Engineer: What surface does the binder cover? The target is an archaeal SCP2 domain-containing protein, possibly just one domain of it, and the design is a 65-residue minibinder.

Target sequence: MVKYLSTEWAEQAKKKILTELDKAKDLKNMNASLLNVVQNVPPDNKTVYFYFKFVDGNLEELITGSDESIKQKNAEFTITGDYTTFVKISDGTTSSAMALLKGRVKLAGNKMKALTITKPIDTFNACIKKIETEY

Starting binder: DDDEDESDDEALVKLARRINNGGSEDDSWLFLLYVKMGYDISDIIRKVSDDDARIILEAKAKVLQ

Predicted complex (target, then binder):
């Protein structure tokens, strides 16, 4: 088991994506970058960032941490919300779409492009859900 | 919104009511995103009251026209 959003969790996420997902079939040659802004992370109630970038379906970067330099990656999309909501998305209790619909997370970015990448993002989320995670 | 016990069905009906009553472009986008990312509204329509089903179907028609 690895702690959610830890360096070890990020390394397991990279490994699962590399070994389980095909760049074309599963990730649809996606070009996208996304910053998750996870608020009120225990025990310090700090903000923790989770950033990833895909270029032509290849995972170019995936990082987690509280360092503000992660925010400077200029992600195309930013999703902001509380830790408890992100835990529910990560363990599959809810979908990111339902969290957005209920207003539990907020999306910043090009809404038209967001609609075009829903399938590869859903595949990405299903893949990292398989990480044996401690919350 | 502080209602963490809100069911997915209740949340969708609320969104549909907003769309039907002159909702924003953001409301329409949320409905469309939900449909594209995965929840099958047909199952919800079969489970809710006839009035709620009508509300959701009206919103769907407005968004997808």
């Amino acid at each position: 088991m690895v702690k959610y959003l830890s360096t070890e969790w990020a390394e397991q996420a990279k490994k699962k994506i590399l070994t389980e997902l095909d760049k074309a079939k599963d990730l649809k040659n996606m070009n996208a970058s996304l910053l998750n802004v996870v608020q009120n992370v225990p025990p310090d109630n700090k903000t923790v960032y989770f950033y990833f970038k895909f270029v032509d379906g290849n995972l170019e970067e995936l990082i987690t941490g509280s360092d503000e330099s992660i925010k400077q990656k200029n992600a195309e999309f930013t999703i902001t919300g509380d830790y408890t909501t992100f835990v529910k998305i990560s363990d599959g209790t809810t979908s990111s779409a339902m969290a957005l619909l209920k207003g539990r997370v907020k999306l910043a970015g090009n809404k038209m492009k967001a609609l075009t990448i829903t399938k590869p993002i859903d595949t990405f989320n299903a893949c990292i859900k398989k990480i044996e995670t401690e919350y | 919104d502080d209602d963490e016990d809100e069911s997915d069905d209740e949340a969708l009906v609320k969104l549909a009511r907003r769309i039907n009553n002159g909702g924003s472009e953001d409301d329409s986008w949320l409905f469309l995103l939900y449909v594209k990312m995965g929840y099958d509204i047909s199952d919800i329509i079969r489970k809710v009251s006839d009035d709620d089903a009508r509300i959701i179907l009206e919103a769907k028609a407005k968004v997808l026209q």

Analyst: A mostly helical patch with a hydrophobic centre formed by Ala97, Met98, Leu100, Leu101, Leu107 and Leu115. Polar residues such as Lys102, Arg104, Lys111, Thr118 and Asp122 surround it. Residues numbered above 65 belong to the target, and the rest here are the binder's. All structures and binding changes are computed, not measured. Each variant is built on and compared with the reference, the best design so far.

Engineer: What's the verdict on Glu4→His/Asp8→Tyr/Leu30→Phe?

Analyst: Very unfavourable, with far weaker predicted binding. In the reference, Asp8 forms a salt bridge with the target's Lys102, Leu30 rests against Leu100 and Leu101, and Glu4 only grazes Arg104. Tyrosine cannot supply the charge for that bridge, which may matter, but the variant has no reliable placement on the target to inspect.

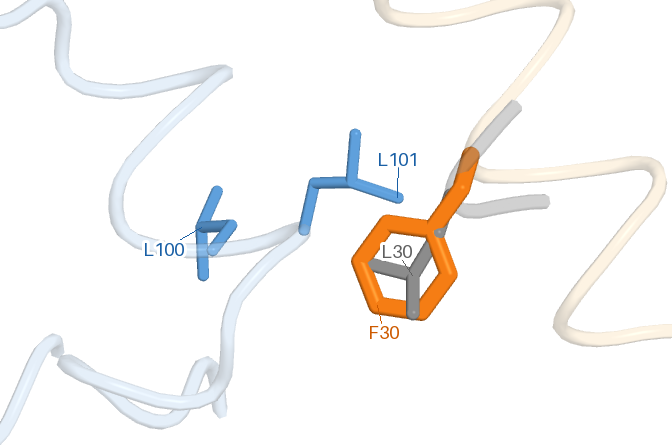
Leu30→Phe beside Leu100 and Leu101, with the old side chain gray, the new one orange and target residues blue. The close-ups each come from a single predicted structure, whose polar contacts are dashed; the text counts only contacts that most of the models share.

Engineer: Indicate whether Asp1→Glu/Asp2→Asn/Glu4→Asp/Ala11→Gln raises, lowers or preserves binding.

Analyst: It lowers predicted binding sharply. Positions 2 and 4, in the opening loop, lose their faint contact with Arg104, while position 1 stays unengaged. In the first helix, Ala11 touches Lys102, and glutamine reaches Met98 and Leu101 as well. However, the Asp8 salt bridge disappears, perhaps displaced by the longer neighbour.

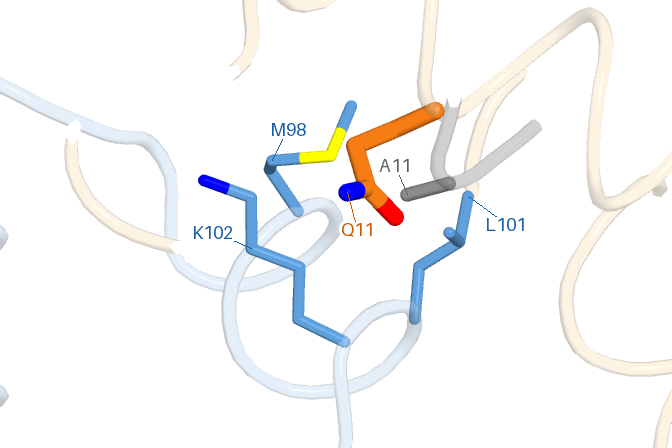
Ala11→Gln with the target's Met98, Leu101 and Lys102.

Engineer: Is Asp1→Ala/Asp8→His/Asp26→Ser/Leu33→Phe expected to enhance or reduce affinity?

Analyst: Expected to reduce it greatly, and the complex is too uncertain to read. The mutations remove the acids that pair with Lys102 and Lys111, at positions 8 and 26. They also put a rigid ring where Leu33 fits among Leu100, Leu115 and Thr118. Either lost charge or crowding could be responsible.

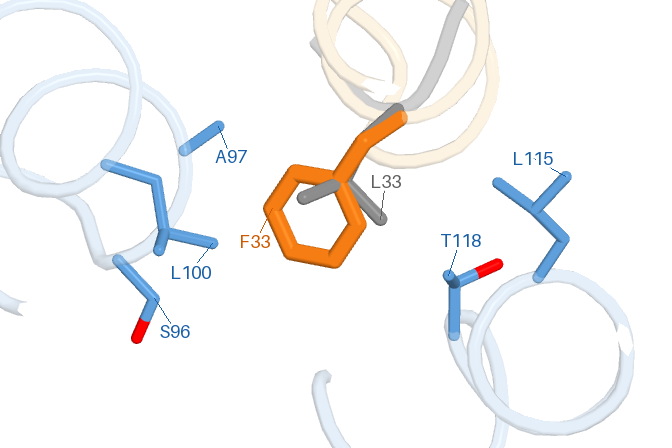
Leu33→Phe among the target's Ala97, Leu100, Leu115 and Thr118.

Engineer: Does Glu6→Tyr/Met37→Ala cost us anything in binding?

Analyst: Yes, predicted binding drops. Tyrosine keeps the backbone hydrogen bond from position 6 to Lys102 and adds contact there, though it gives up a negative charge. Met37, in the second helix, lies against Ala97 and Thr118, which alanine hardly reaches. The two effects cannot be separated.

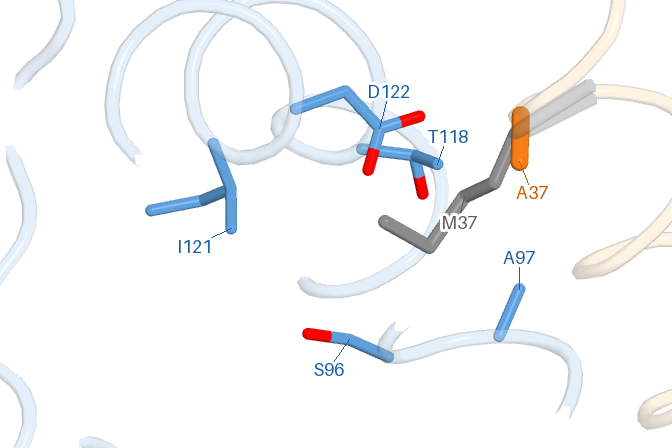
Met37→Ala near the target's Ala97, Thr118 and Asp122.

Engineer: What's the verdict on Ala11→Leu/Leu15→Thr/Lys36→Ile?

Analyst: Strongly unfavourable in the prediction. In the reference, Ala11 meets Lys102, Leu15 covers Leu101 and Lys36 leans on Leu115. No dependable arrangement emerges for the variant. Extra bulk at 11 and a shorter, more polar residue at 15 could both upset the seating of the first helix.

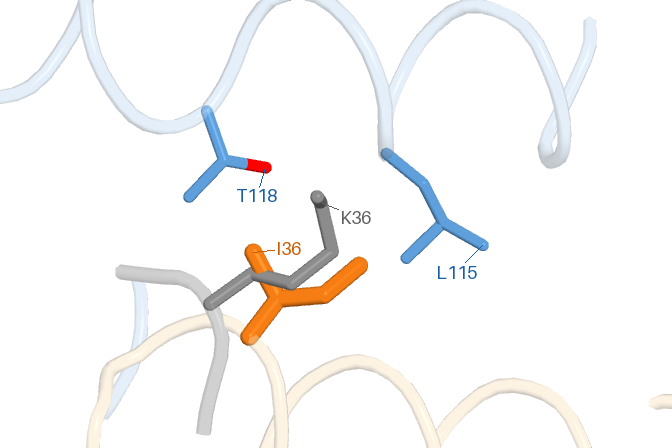
Lys36→Ile beside the target's Leu115 and Thr118.

Engineer: Does Leu30→Phe/Leu32→Trp/Leu33→Met raise, lower or preserve binding?

Analyst: It lowers modelled binding. Phe30 keeps Leu100 and Leu101, Met33 trades Thr118 for Ala97, and Trp32 settles against Leu115, which Leu32 only skims. Meanwhile Lys36 loses Leu115. Larger hydrophobic groups seem to redistribute the contacts without improving the fit.

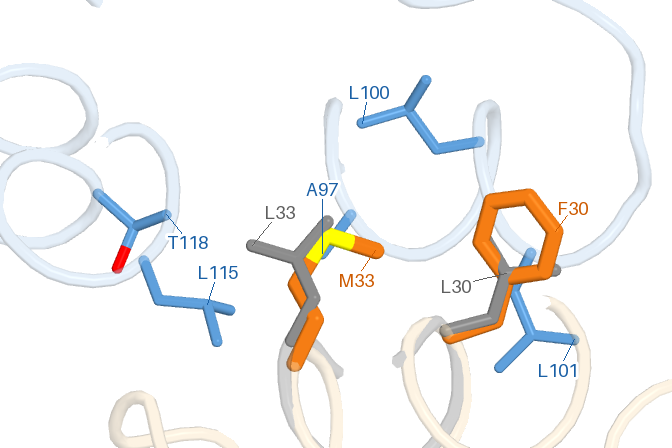
Leu33→Met and Leu30→Phe with the target's Ala97, Leu100, Leu101, Leu115 and Thr118.

Engineer: Should Asp3→Pro/Ser7→Asp/Leu33→Met enhance or reduce affinity?

Analyst: Expected to do neither, so the reference stays. Pro3 loses the backbone hydrogen bond to Arg104, and position 7 still just brushes Lys102. Met33 holds Leu115 and Thr118 while exchanging Leu100 for Ala114. Elsewhere, Tyr34 gains Ala97 and Lys36 gains Thr118. A flexible hydrophobic chain appears tolerable at 33.

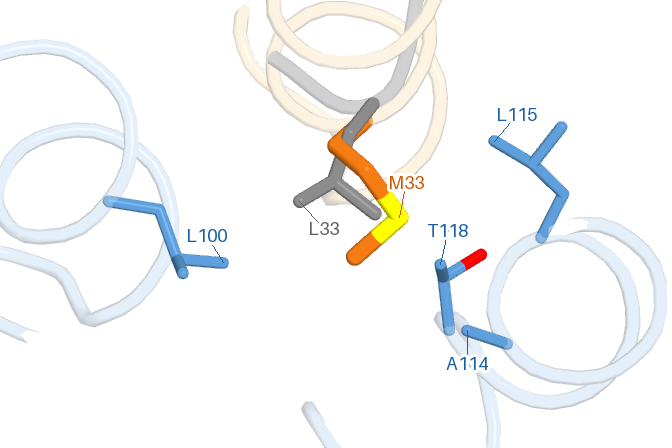
Leu33→Met among the target's Leu100, Ala114, Leu115 and Thr118.

Engineer: Is there a binding cost to Leu32→Tyr/Met37→Glu?

Analyst: Yes, binding is predicted to weaken. Tyr32 makes fuller contact with Leu115 than leucine does. Glu37 keeps Ala97 but loses Thr118 and brings its negative charge close to the target's Asp122. Repulsion is a plausible cause, although the tyrosine may contribute.

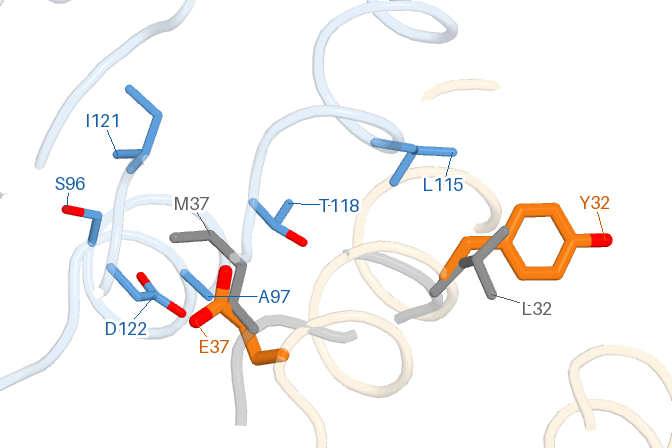
Met37→Glu and Leu32→Tyr near the target's Ala97, Leu115, Thr118 and Asp122.

Engineer: What's the verdict on Leu12→His/Leu33→Tyr/Met37→Ile?

Analyst: Very unfavourable, with much weaker computed binding and no trustworthy pose. Leu12 sits at the edge of Leu101, while Leu33 and Met37 share Thr118. Both variants with an aromatic ring at 33 fare badly, which suggests limited room there, though each carries other mutations.

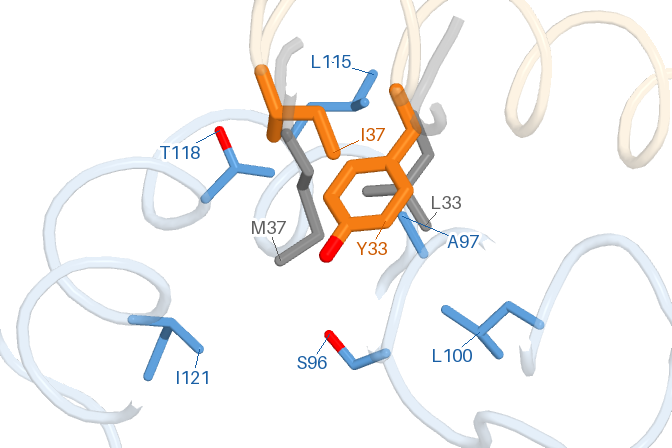
Leu33→Tyr and Met37→Ile with the target's Ala97, Leu100, Leu115 and Thr118.

Engineer: Indicate whether Lys14→Arg/Met37→Ser/Ile56→Leu raises, lowers or preserves binding.

Analyst: It raises predicted binding, and this variant becomes the reference. Arg14 gains a faint contact with Lys102, and position 56, in the fourth helix, stays off the target. Ser37 gives up methionine's packing and only skirts Ala97, Thr118 and Asp122. A small polar residue may suit this rim, but the variant with alanine here is worse, so size alone is no explanation. These contacts don't account for the gain.

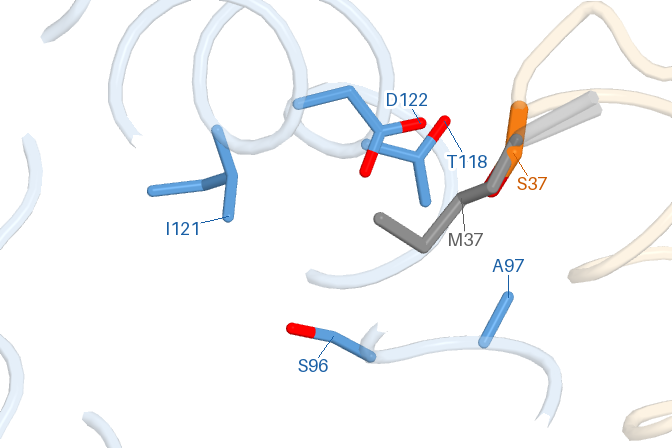
Met37→Ser near the target's Ala97, Thr118 and Asp122.

Engineer: Is Glu6→Gln/Leu12→Ile/Leu30→Pro expected to be enhancing or reducing?

Analyst: Expected to be strongly reducing. Gln6 loses the backbone hydrogen bond to Lys102, although Ile12 sits more firmly on Leu101. Pro30 keeps Leu101 but lets go of Leu100, and the backbone hydrogen bond that Lys36 now makes to Thr118 breaks. Proline lacks the amide hydrogen a helix needs, so it probably distorts the second helix.

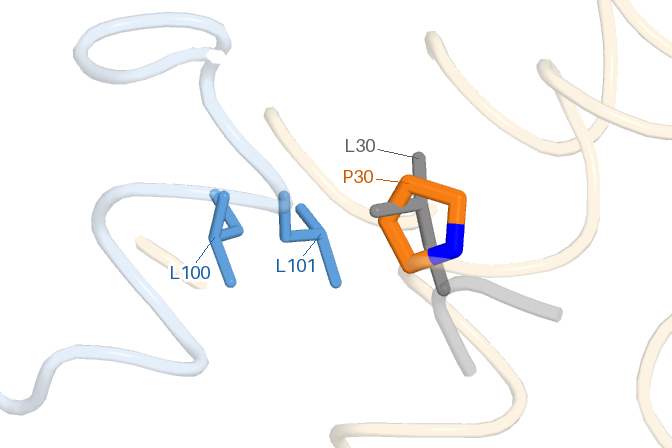
Leu30→Pro beside the target's Leu100 and Leu101.

Engineer: Does Lys36→His/Tyr39→His cost us binding?

Analyst: No cost; predicted binding roughly holds, and the reference is unchanged. His36 loses the bond to Thr118, leaving light contact with it, Leu115 and Lys119. In the following loop, His39 preserves tyrosine's hydrogen bond to Ser95 without its packing. This edge seems fairly accommodating.

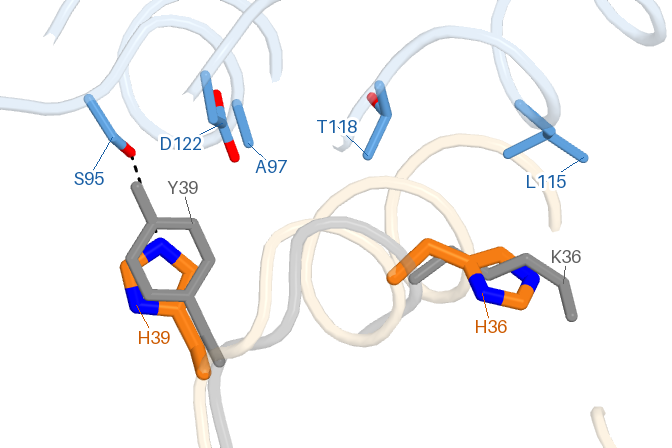
Lys36→His and Tyr39→His with the target's Ser95, Leu115 and Thr118.

Engineer: What's the verdict on Ser7→Thr/Asp26→His/Leu32→Lys/Lys36→Ala?

Analyst: Favourable: predicted binding improves, and all four carry forward. Thr7 remains marginal at Lys102, and His26 replaces the Lys111 salt bridge with a hydrogen bond. Lys32 lies along Leu115, as leucine does in the outgoing reference; its long hydrocarbon stem can cover the target while its charge stays solvated. Ala36 loses the Thr118 bond, and Tyr39 its packing against Ser95. The contacts offer no clear reason for the improvement.

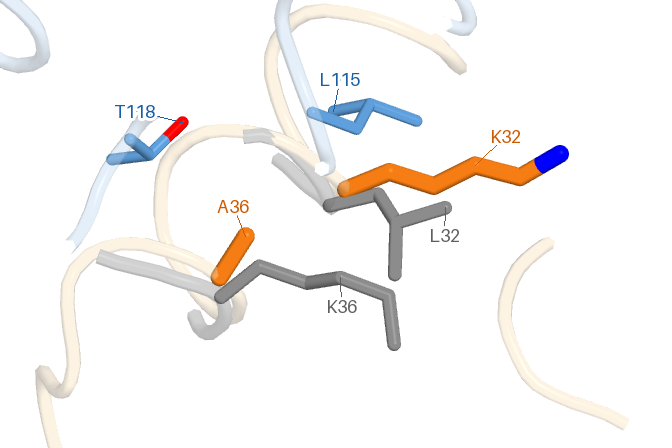
Lys36→Ala and Leu32→Lys beside the target's Leu115 and Thr118.

Engineer: Does Glu6→Asp/Trp29→Phe/Leu33→Ala raise, lower or preserve binding?

Analyst: It lowers computed binding. Phe29 keeps Leu107, Lys111 and Leu115 and adds Leu100 and Ala114, but cannot make tryptophan's hydrogen bond to the Lys111 backbone. Ala33 withdraws from Ala97, Leu100 and Leu115, probably leaving a gap. Asp6 regains a backbone bond to Lys102, and Ala36 and Tyr39 gain some packing. However, an Asp3 salt bridge to Arg104 and the Tyr39 hydrogen bond to Ser95 both go.

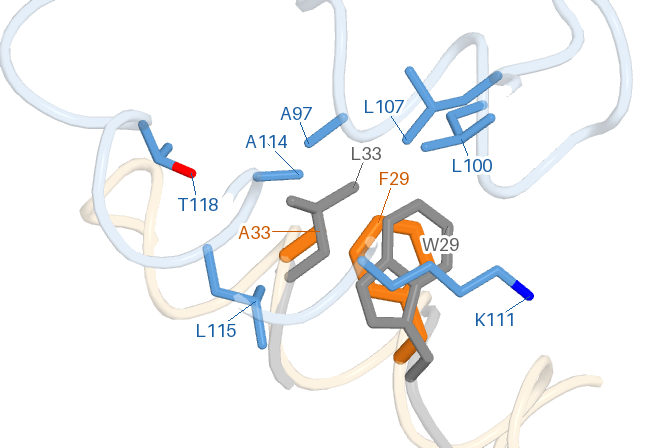
Trp29→Phe and Leu33→Ala among the target's Ala97, Leu100, Leu107, Lys111 and Leu115.

Engineer: Is Leu12→Val/His26→Glu expected to enhance or reduce affinity?

Analyst: Expected to enhance it, making this the new reference. Val12 lightly touches Met98 as well as Leu101. Glu26 loses the hydrogen bond and only approaches Lys111, though their charges are complementary. Further away, Ala36 gains a backbone hydrogen bond to Thr118, and Tyr39 comes to rest on Met98. The benefit may come from a small reseating of the binder.

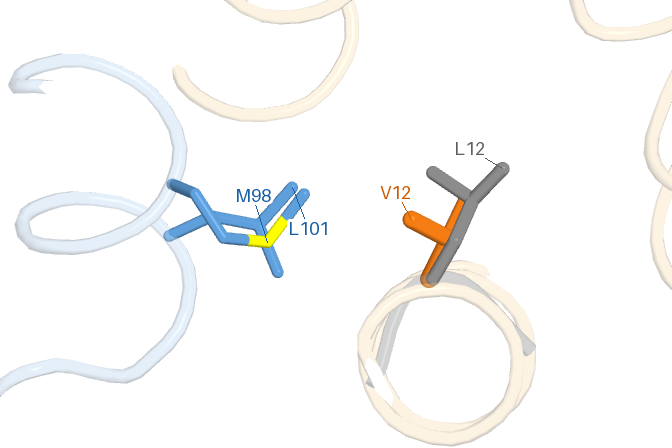
Leu12→Val near the target's Met98 and Leu101.

Engineer: Does Val12→Leu/Glu26→His/Ser28→Arg/Val35→Leu cost us anything?

Analyst: Yes, predicted binding falls. Leu12 loses its touch on Met98, His26 recovers the hydrogen bond to Lys111, and positions 28 and 35 have no lasting target contact before or after. The Ala36 bond to Thr118 and the Tyr39 contact with Met98 vanish again. That supports the pairing of Val12 with Glu26, without singling out either.

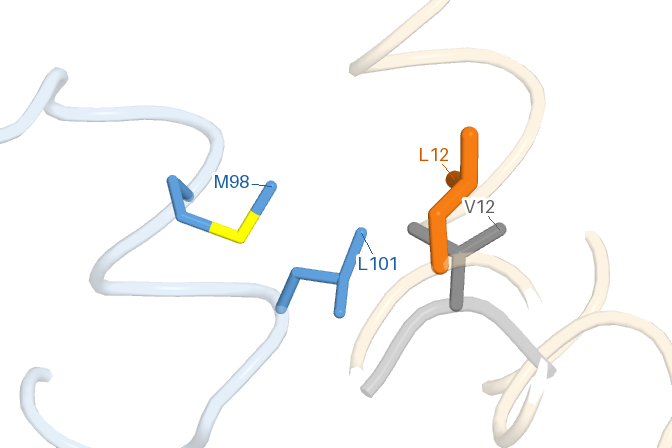
Val12→Leu near the target's Met98 and Leu101.

Engineer: Which design comes out best overall?

Analyst: The current reference, which differs from the start by Ser7→Thr/Leu12→Val/Lys14→Arg/Asp26→Glu/Leu32→Lys/Lys36→Ala/Met37→Ser/Ile56→Leu. Its predicted binding is far better, and its interface is modelled with confidence.

Final binder: DDDEDETDDEAVVRLARRINNGGSEEDSWLFKLYVASGYDISDIIRKVSDDDARILLEAKAKVLQ

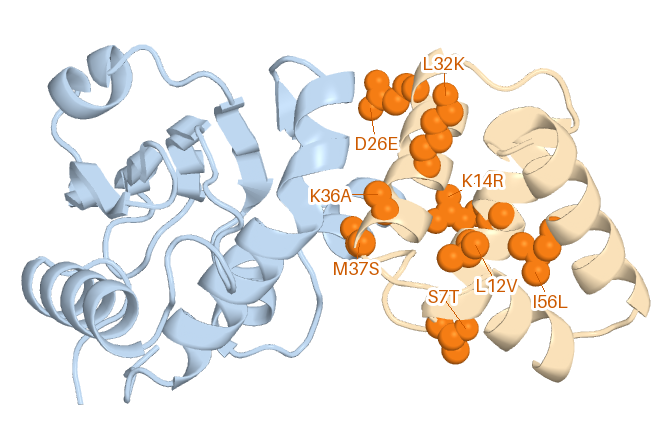
The whole final complex, with the target pale blue, the binder pale orange and side chains that differ from the start as orange spheres.

Engineer: So what does this target want from a binder?

Analyst: The predictions favour keeping a closely fitted hydrophobic centre. Trp29 covers Leu107, Lys111 and Leu115 and donates a hydrogen bond to the target's backbone. Leu15, Leu30 and Tyr34 gather around Leu101, while Leu33 fills the space among Ala97, Leu100, Leu115 and Thr118.

At the rim, they favour acids facing basic residues, Asp8 with Lys102 and Asp1 with Arg104, plus a small Ala11 and the pairing of Val12 with Glu26. Lys32 shields Leu115, small residues suit 36 and 37 in the best design, and Tyr39 links to Ser95 and Met98.

They disfavour losing Asp8, enlarging Ala11, proline at 30, aromatic rings at 30, 32 or 33, alanine at 33, and an acid at 37 near Asp122. Every variant combines mutations, so these preferences are inferences, and real binding remains unknown.